# Refining a nanobody against a thioredoxin domain-containing protein

The starting design is a nanobody that rests all three CDR loops and part of its framework on a largely helical patch of its target, a thioredoxin domain-containing protein from a Marinimicrobia bacterium. Every structure and binding change here is a computational prediction, not an observation.

Target sequence: MFSLRKEFSTVFFVASILSAQFGELPPIKFDLTNGERIKFEDLSKKELVLIDYWALWCAPCLNKMSHLDRFQKEFASKGLKIISVNIDSERSISKVKSYIRSKGYSMLIAFDSSKENFRLVNGISIPYTILVNTEGKILYRHSGYVPGDEDILRKKIEIALNIPSGNS

Starting nanobody: QVQLQESGGGLVQPGGSLRLSCAASGSISKIFLVGWYRQAPGKQREPVAISLDEDDLDYAEPVKGRFTISRDNAQNKVYLQMNSLKPEDTAVYYCWLLTLDSDKISWGQGTQVTVSS

In silico complex, binder last:
Amino acid sequence: MFSLRKEFSTVFFVASILSAQFGELPPIKFDLTNGERIKFEDLSKKELVLIDYWALWCAPCLNKMSHLDRFQKEFASKGLKIISVNIDSERSISKVKSYIRSKGYSMLIAFDSSKENFRLVNGISIPYTILVNTEGKILYRHSGYVPGDEDILRKKIEIALNIPSGNS
Amino acid sequence: QVQLQESGGGLVQPGGSLRLSCAASGSISKIFLVGWYRQAPGKQREPVAISLDEDDLDYAEPVKGRFTISRDNAQNKVYLQMNSLKPEDTAVYYCWLLTLDSDKISWGQGTQVTVSS
């Protein structure tokens, strides 16, 4: 026989409001490779959003991209949308497009040649990853990449999508 | 699989020059990107220079105007000419490359550069 007891804590309403303010992204826009421009908030209302900032000169970024492609394929039907935002200079856009075309990545690719988008999200160095839920809350923010970090990111995604972690 | 070996490091006085070389061997398909990273003691690896293609070169701000990356595609070698060296340039220098048929970056073992009076 199970006893149900609910413990209520109302003492932290003020702290919760302050935490929500620090946990939100400013309004940002994505210039997609197809020329379309979309707003972050239009995506985040519908799906869990992972934002990745990368450049061709960033070797660890390139290692990470294949893992992001795998996650987009695996979790797309479960409500994940990945946007990889390129910060190479404008003169490199054709080389970036050639790279993306060669790899055939399944996630959205956007350009941020001016780095305005990157600065708005307090980007300092790449690789840079932000995971945001449908309530607009930042669930994960990380700079850098070493092999194995994708396992941490996968667990964050699974938790956010309410998927049990498997030993596969 | 590609193996990379750097050479040309050493001790040099401030204001001096060094030329680093990176020899690529093994099963080398089309090289898409080549570049140089460096790692100073107690710091993370940082980018130095990249060759996106023969005429599309880019450099980290601290080395711009002092360092030049180049390639010799016939010999599968990559070079880094380092001029006007400063103590801040002291690091292990690594070459790296990517081919389009691989998801894995190839790294060299590194060569030490020390700039000290």
């Amino acid at each position: 026989m199970f006893s149900l007891r609910k413990e209520f804590s109302t003492v932290f309403f003020v702290a919760s409001i302050l935490s929500a303010q620090f946990g939100e992204l400013p309004p940002i826009k994505f210039d997609l490779t197809n020329g379309e421009r979309i707003k972050f908030e239009d995506l985040s209302k519908k799906e869990l959003v992972l934002i990745d900032y990368w450049a061709l000169w960033c070797a660890p970024c390139l290692n990470k991209m294949s893992h992001l492609d795998r996650f987009q394929k695996e979790f797309a039907s479960k409500g994940l949308k990945i946007i990889s935002v390129n910060i190479d200079s404008e003169r490199s856009i054709s080389k970036v497009k050639s790279y993306i075309r060669s790899k055939g990545y399944s996630m959205l690719i956007a350009f941020d040649s001016s780095k305005e988008n990157f600065r708005l999200v307090n980007g300092i160095s790449i690789p840079y990853t932000i995971l945001v839920n449908t309530e607009g809350k930042i669930l994960y923010r990380h700079s850098g990449y070493v092999p194995g970090d994708e396992d941490i990111l996968r667990k964050k995604i699974e938790i956010a999508l309410n998927i049990p972690s498997g030993n596969s | 699989q590609v193996q990379l070996q750097e050479s040309g490091g050493g001790l040099v006085q401030p204001g001096g020059s060094l030329r680093l070389s990176c020899a690529a061997s093994g099963s080398i398909s089309k090289i898409f990107l080549v570049g140089w990273y460096r790692q100073a003691p107690g710091k993370q690896r940082e980018p130095v220079a990249i060759s996106l293609d023969e005429d599309d070169l880019d450099y980290a701000e601290p080395v711009k105007g002092r360092f030049t990356i180049s390639r010799d595609n016939a010999q599968n070698k990559v070079y880094l000419q380092m001029n006007s060296l400063k103590p801040e340039d002291t690091a292990v220098y690594y070459c790296w490359l990517l081919t389009l048929d691989s998801d894995k970056i190839s790294w060299g073992q590194g060569t030490q550069v020390t700039v000290s009076s």

Numbering runs sequentially along each chain, with no antibody scheme. In CDR1, F32 lies against target K95 and Y99, and L33 against target L56. In CDR2, I50 meets target W57, L52 sits against target L56 and K95, and D56 and D58 form salt bridges with target R91. CDR3 reaches from target A59 and L62 to S102 and K103, while framework residues Y37, P47 and W107 cover the stretch from target W57 to P60.

Each step makes one substitution in the template, meaning the best design so far.

## 1. Glycine at position 52

I'd welcome your opinion: does L to G at position 52 push the predicted affinity up or down? Down, and by a lot. In the template, this CDR2 leucine rests on target L56 and K95, and its backbone hydrogen-bonds to K95. With glycine, the nanobody cannot be placed reliably on the target. Glycine removes the side chain and loosens the backbone, and either could matter. Leucine stays.

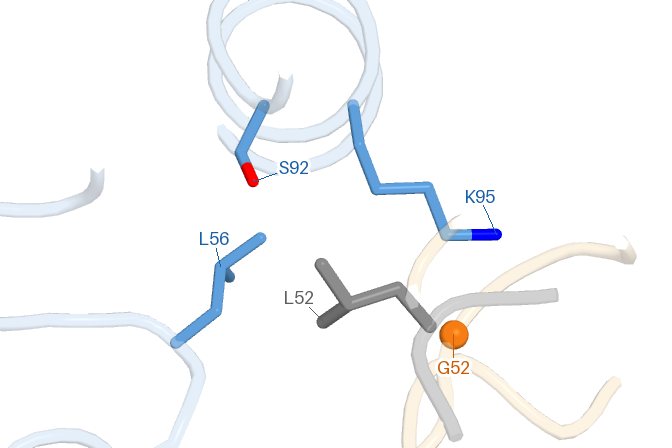
L to G at binder position 52, laid onto the template's pose, with the old side chain in gray, the new residue in orange and target L56, S92 and K95 in blue. Here and below, any dashes link polar atoms that lie close in one sampled model; some don't hold up in repeat predictions, and the text doesn't count them.

## 2. Alanine at position 52

Does L to A at position 52 make this a better binder? No, it is predicted to be a far worse one. Leucine's contacts with target L56 and K95 again give way to an uncertain pose. Alanine lacks glycine's unusual flexibility, so the missing hydrophobic bulk is the likelier cause in both cases. The template is unchanged.

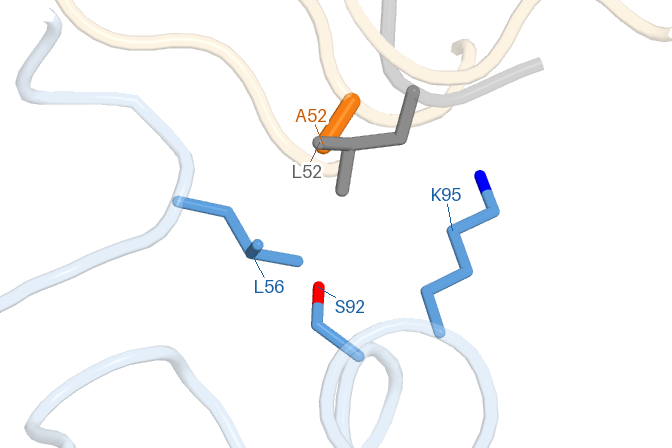
L to A at binder position 52, beside target L56, S92 and K95.

## 3. Isoleucine at position 52

Does L to I at position 52 make this a weaker binder of the target? No, predicted binding is about the same. Isoleucine preserves the packing against target L56 and K95 and the backbone hydrogen bond. Nearby, binder D53 gains contact with target K95, binder D55 forms a salt bridge with it, and binder D56 hydrogen-bonds to target S92. These additions bring no clear benefit, so the template keeps leucine.

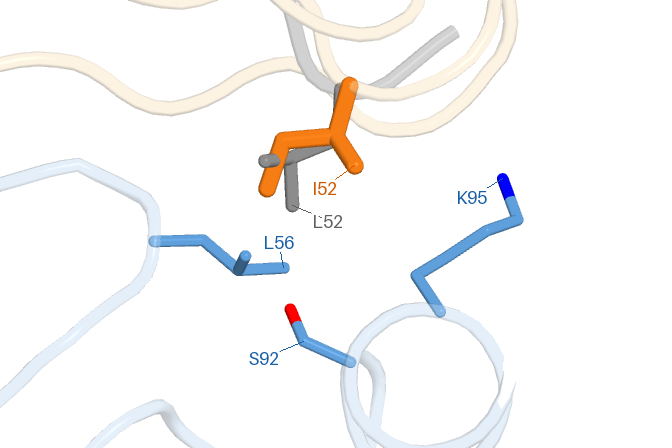
L to I at binder position 52, beside target L56, S92 and K95.

## 4. Tyrosine at position 32

Which way do you think F to Y at position 32 moves the predicted affinity? Sharply down. The CDR1 phenylalanine lies against target K95 and Y99, whereas the tyrosine variant has no dependable placement. Tyrosine adds only a hydroxyl, which suggests that the site lacks either room or a hydrogen-bond partner for it. Phenylalanine stays.

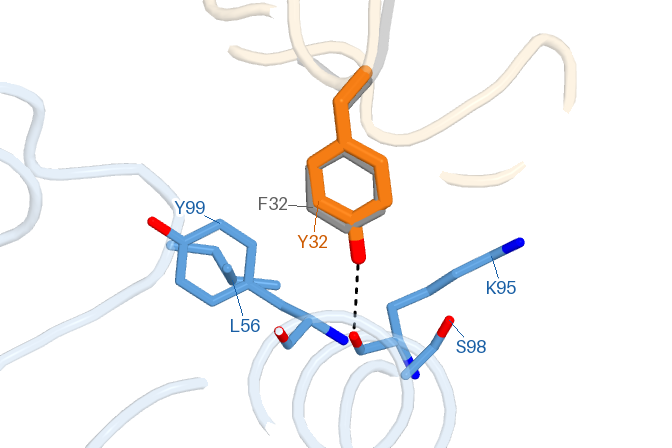
F to Y at binder position 32, with target L56, K95, S98 and Y99.

## 5. Histidine at position 103

Does D to H at position 103 make this a better binder? No, a worse one, by prediction. The CDR3 aspartate touches target S66 and forms a salt bridge with target K103, while histidine only grazes that lysine. A mostly neutral ring is probably a poor replacement for a negative charge here. Aspartate stays.

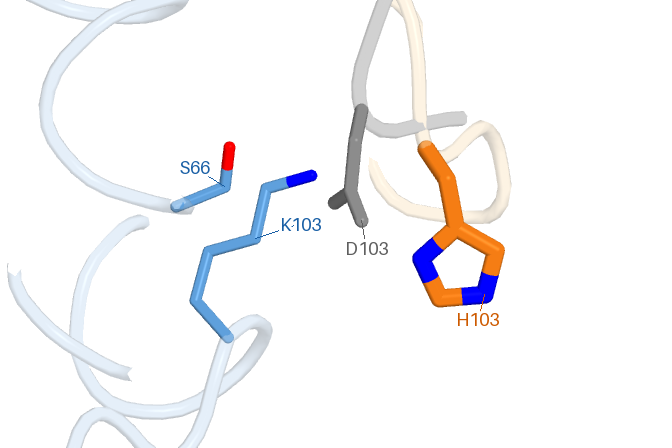
D to H at binder position 103, with target S66 and K103.

## 6. Asparagine at position 56

Does D to N at position 56 make this a weaker binder? No, it is predicted to be a stronger one. The CDR2 aspartate's salt bridge with target R91 becomes a hydrogen bond from asparagine. That exchange alone does not explain the gain. One possibility is that removing a charge eases repulsion within this very acidic loop while preserving a polar link to the arginine. N56 joins the template.

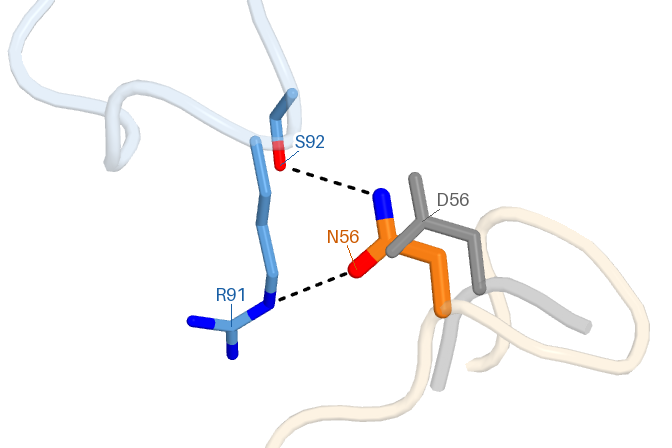
D to N at binder position 56, with target R91 and S92.

## 7. Threonine at position 52

In your view, does L to T at position 52 raise or lower the predicted affinity? It lowers it greatly. Leucine now leans on target L56, with its backbone still bonded to target K95, but the threonine variant finds no convincing pose. Threonine branches like the isoleucine tolerated earlier, so its smaller size and polar hydroxyl are the likelier problems. Leucine remains.

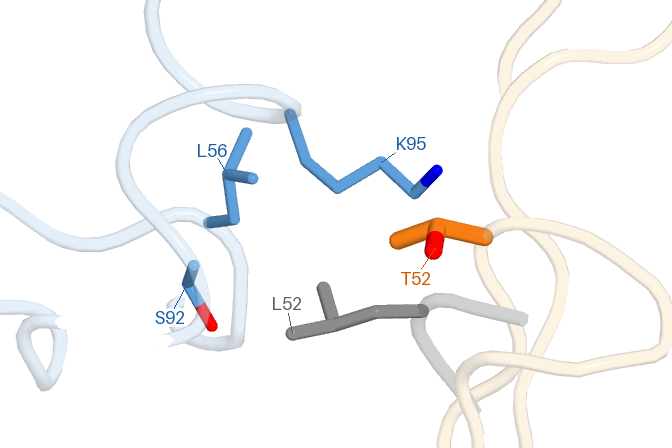
L to T at binder position 52, beside target L56, S92 and K95.

## 8. Tyrosine at position 100

Does L to Y at position 100 improve the binder? No, predicted binding is much worse. This CDR3 leucine sits against target S102 and hydrogen-bonds through its backbone to target K103. Tyrosine does neither and merely brushes target K95, while binder F32 loses contact with target S98. The larger ring may unsettle the fit along this helix. The template keeps L100.

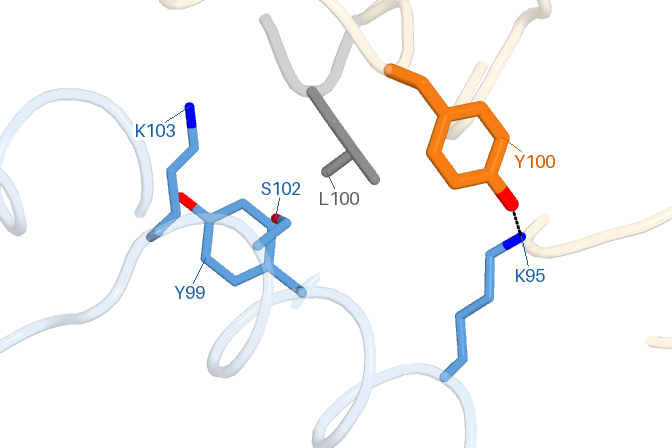
L to Y at binder position 100, with target K95, Y99, S102 and K103.

## 9. Glycine at position 104

Does K to G at position 104 weaken the binder? No, computed binding is essentially unchanged. The CDR3 lysine only skims target N63, and glycine makes no lasting contact. Binder I105 also loses its packing against target N63. The lysine seems to contribute little in this template, but with nothing gained, it stays.

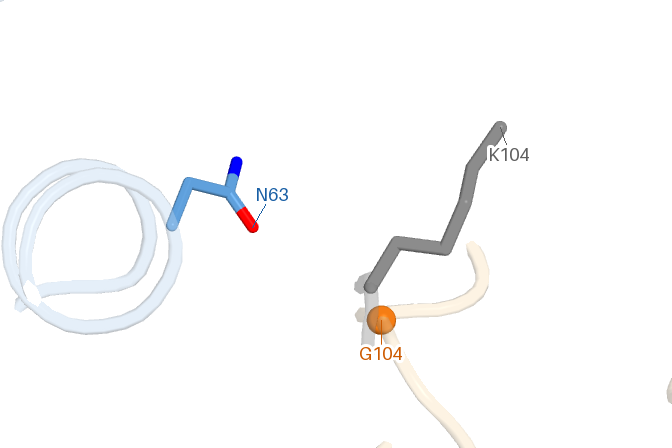
K to G at binder position 104, near target N63.

## 10. Valine at position 33

Would you say L to V at position 33 pushes the predicted affinity up or down? Neither direction, it seems. The CDR1 leucine rests on target L56, which the shorter valine hardly reaches. This contact apparently matters little, so not every hydrophobic residue at the interface is equally sensitive. The template keeps L33.

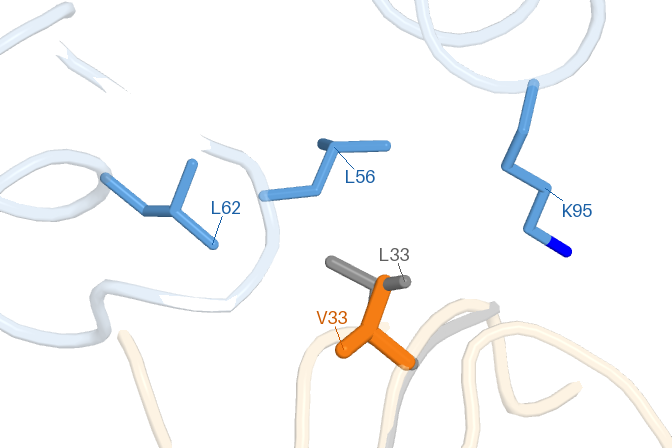
L to V at binder position 33, with target L56, L62 and K95.

## 11. Methionine at position 100

Does L to M at position 100 make this a better binder? No, it is modelled as a worse one. Leucine's packing against target S102 and its backbone bond to target K103 disappear, and methionine settles on nothing in their place. Together with the tyrosine result, this suggests that leucine's compact, branched shape matters beyond its hydrophobicity. Leucine stays.

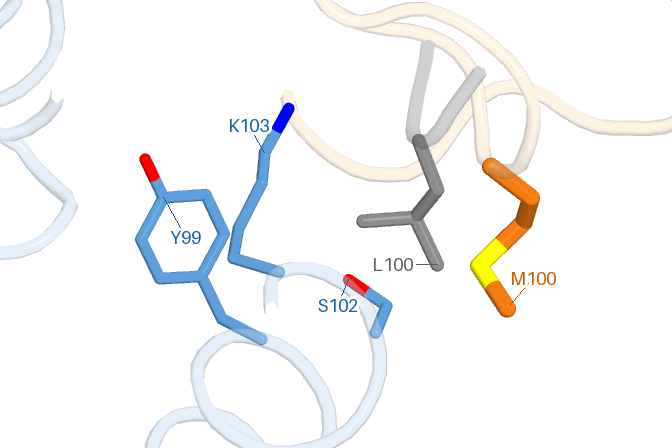
L to M at binder position 100, with target Y99, S102 and K103.

## 12. Serine at position 32

Does F to S at position 32 make this a weaker binder? Yes, far weaker in the prediction. In the current template, F32 lies across target K95, S98 and Y99, with a backbone hydrogen bond to K95. Serine leaves the complex poorly defined, probably because a small polar side chain cannot cover the surface that the ring does. Phenylalanine remains.

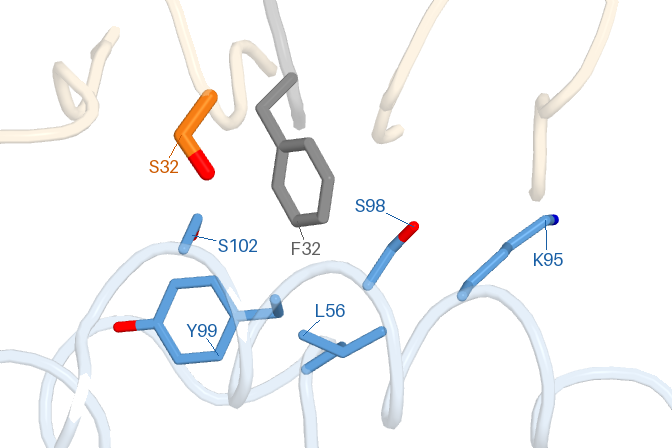
F to S at binder position 32, with target L56, K95, S98, Y99 and S102.

## 13. Tryptophan at position 32

I'd welcome your guess: does F to W at position 32 send the predicted affinity up or down? Far down. Phenylalanine's fit against target K95, S98 and Y99 gives way to a pose that cannot be trusted. With tyrosine and serine also faring badly, the site appears to need a nonpolar group of about phenylalanine's size. The template is unchanged.

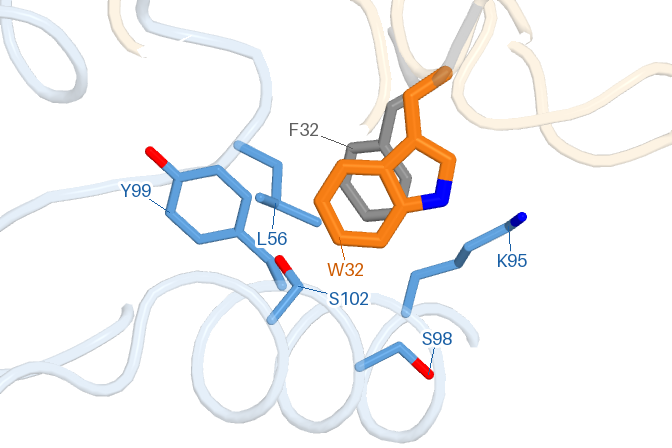
F to W at binder position 32, with target L56, K95, S98, Y99 and S102.

## 14. Serine at position 57

Does L to S at position 57 make this a better binder? Yes, it is predicted to. The CDR2 leucine has only a marginal contact with target R91 in this template, whereas serine hydrogen-bonds to it through the backbone.

Other contacts shift too. Binder L33 gains target K95, binder I50 gains target L56, binder L52 trades target L56 for S92, and binder N56 loses its bond to target R91. Shedding a little-used hydrophobic side chain may let the loop settle more comfortably. S57 joins N56 in the template.

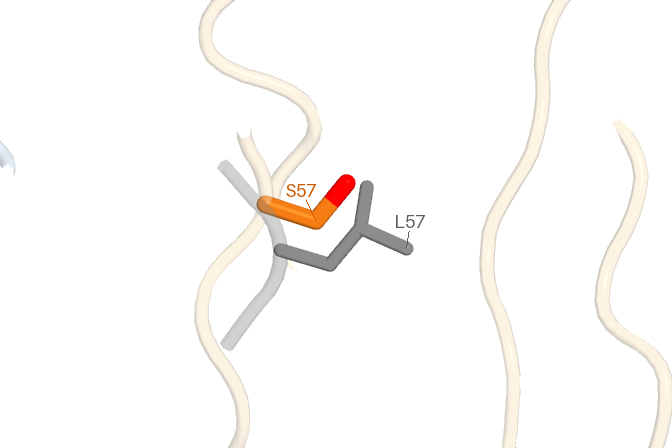
L to S at binder position 57, with no target residue close enough to be drawn.

## 15. Glutamate at position 50

Does I to E at position 50 weaken the binder? Yes, predicted binding is much weaker. The CDR2 isoleucine nestles against target L56 and W57, and with glutamate no reliable arrangement emerges. Burying a charge against leucine and tryptophan would strip away its water without supplying a countercharge, a likely reason for the loss. Isoleucine stays.

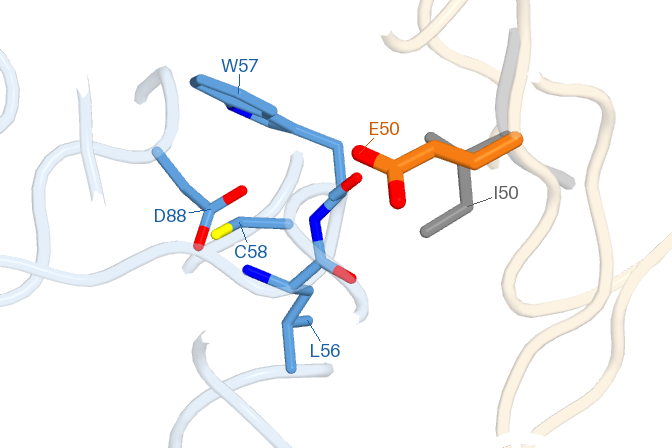
I to E at binder position 50, laid onto the template's pose, with target L56, W57, C58 and D88.

## 16. Isoleucine at position 52 in the current template

With N56 and S57 in place, do you expect L to I at position 52 to move the predicted affinity up or down? Down. Leucine now lies against target S92 and K95, while isoleucine contacts target L56 and K95 and retains the backbone bond. Binder N56 regains its bond to target R91, but binder L33 loses its packing with target K95, and binder I105 with target N63.

The same substitution is neutral in step 3, so the rearranged loop seems more selective about shape. An outcome need not transfer between templates. Leucine stays.

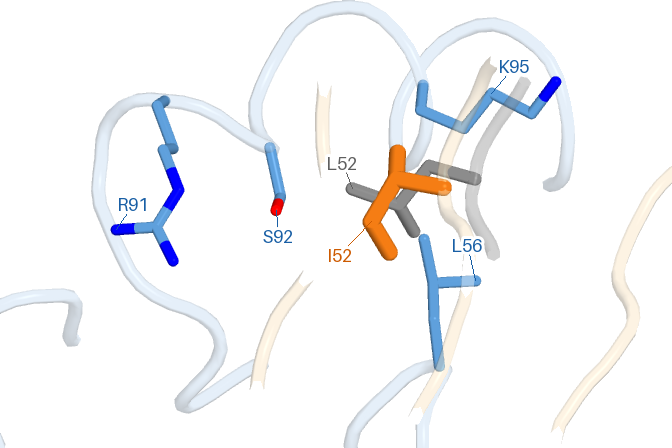
L to I at binder position 52, with target L56, R91, S92 and K95.

## 17. Valine at position 105

Does I to V at position 105 make this a better binder? Yes, according to the prediction. Like isoleucine, valine at this CDR3 position rests on target A59 and L62 and makes a backbone hydrogen bond to target N63, but it no longer packs against N63. Neighbouring binder K104 takes over that packing and hydrogen-bonds to the backbone of target N63 and to target S66. Trimming one carbon may give the lysine room to engage. V105 joins the template.

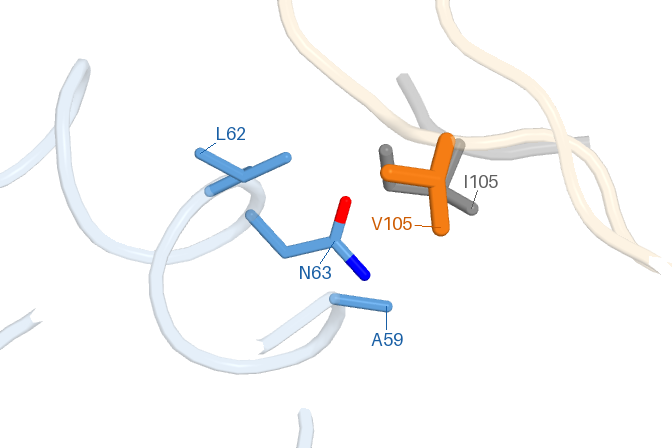
I to V at binder position 105, with target A59, L62 and N63.

## 18. Proline at position 52

Does L to P at position 52 make this a weaker binder? Yes, it is predicted to be far weaker. Proline stays in contact with target K95, backbone hydrogen bond included, but gives up target S92. Binder F32 loses its backbone bond to target K95, and binder L100 its packing against target S102, although binder D58 gains a salt bridge with target R91. The rigid ring may shift how all three loops sit. Leucine remains.

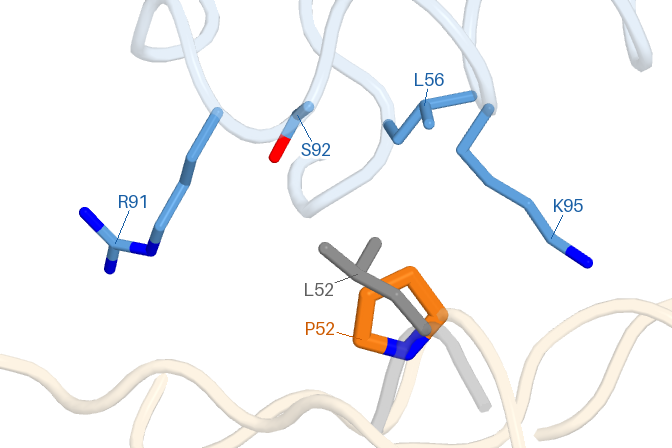
L to P at binder position 52, with target L56, R91, S92 and K95.

## The resulting design

The best design is the template from step 17, carrying D to N at position 56, L to S at position 57 and I to V at position 105. It is predicted to bind far better than the start, and its interface is modelled with confidence.

Final nanobody: QVQLQESGGGLVQPGGSLRLSCAASGSISKIFLVGWYRQAPGKQREPVAISLDEDNSDYAEPVKGRFTISRDNAQNKVYLQMNSLKPEDTAVYYCWLLTLDSDKVSWGQGTQVTVSS

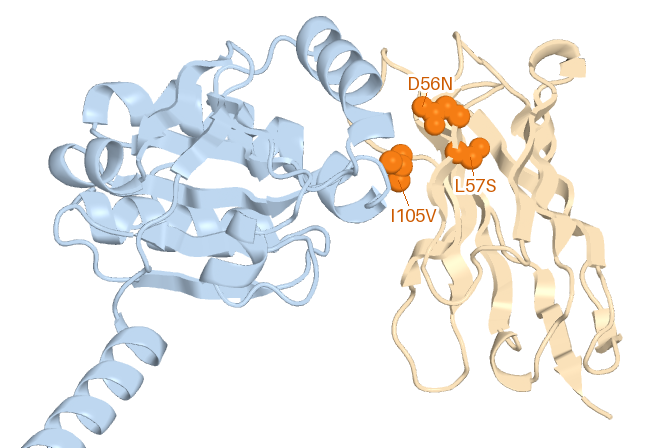
The whole final complex, with the target in pale blue, the binder in pale orange and the changed binder side chains N56, S57 and V105 as orange spheres.

## What this target wants from a binder

The predictions favor closely fitted nonpolar side chains at the core of the interface: phenylalanine at binder position 32 against target K95, S98 and Y99, leucine at 52 against target S92 and K95, isoleucine at 50 against target L56 and W57, and leucine at 100 against target S102. Binder Y37, P47, W96 and W107 cover the region around target W57 and A59, though no step tests them.

Around that core, they favor aspartate at binder position 103 to pair with target K103, neutral asparagine at 56 and small serine at 57 near target R91, and valine at 105, beside which binder K104 reaches target N63, S66 and H67.

They disfavor small, polar or proline residues at binder position 52, and even isoleucine there once N56 and S57 are present. They also count against a larger ring or a small polar group at 32, a negative charge at 50, tyrosine or methionine at 100, and histidine at 103. The predicted gains come from modest substitutions beside the core that leave its side chains intact.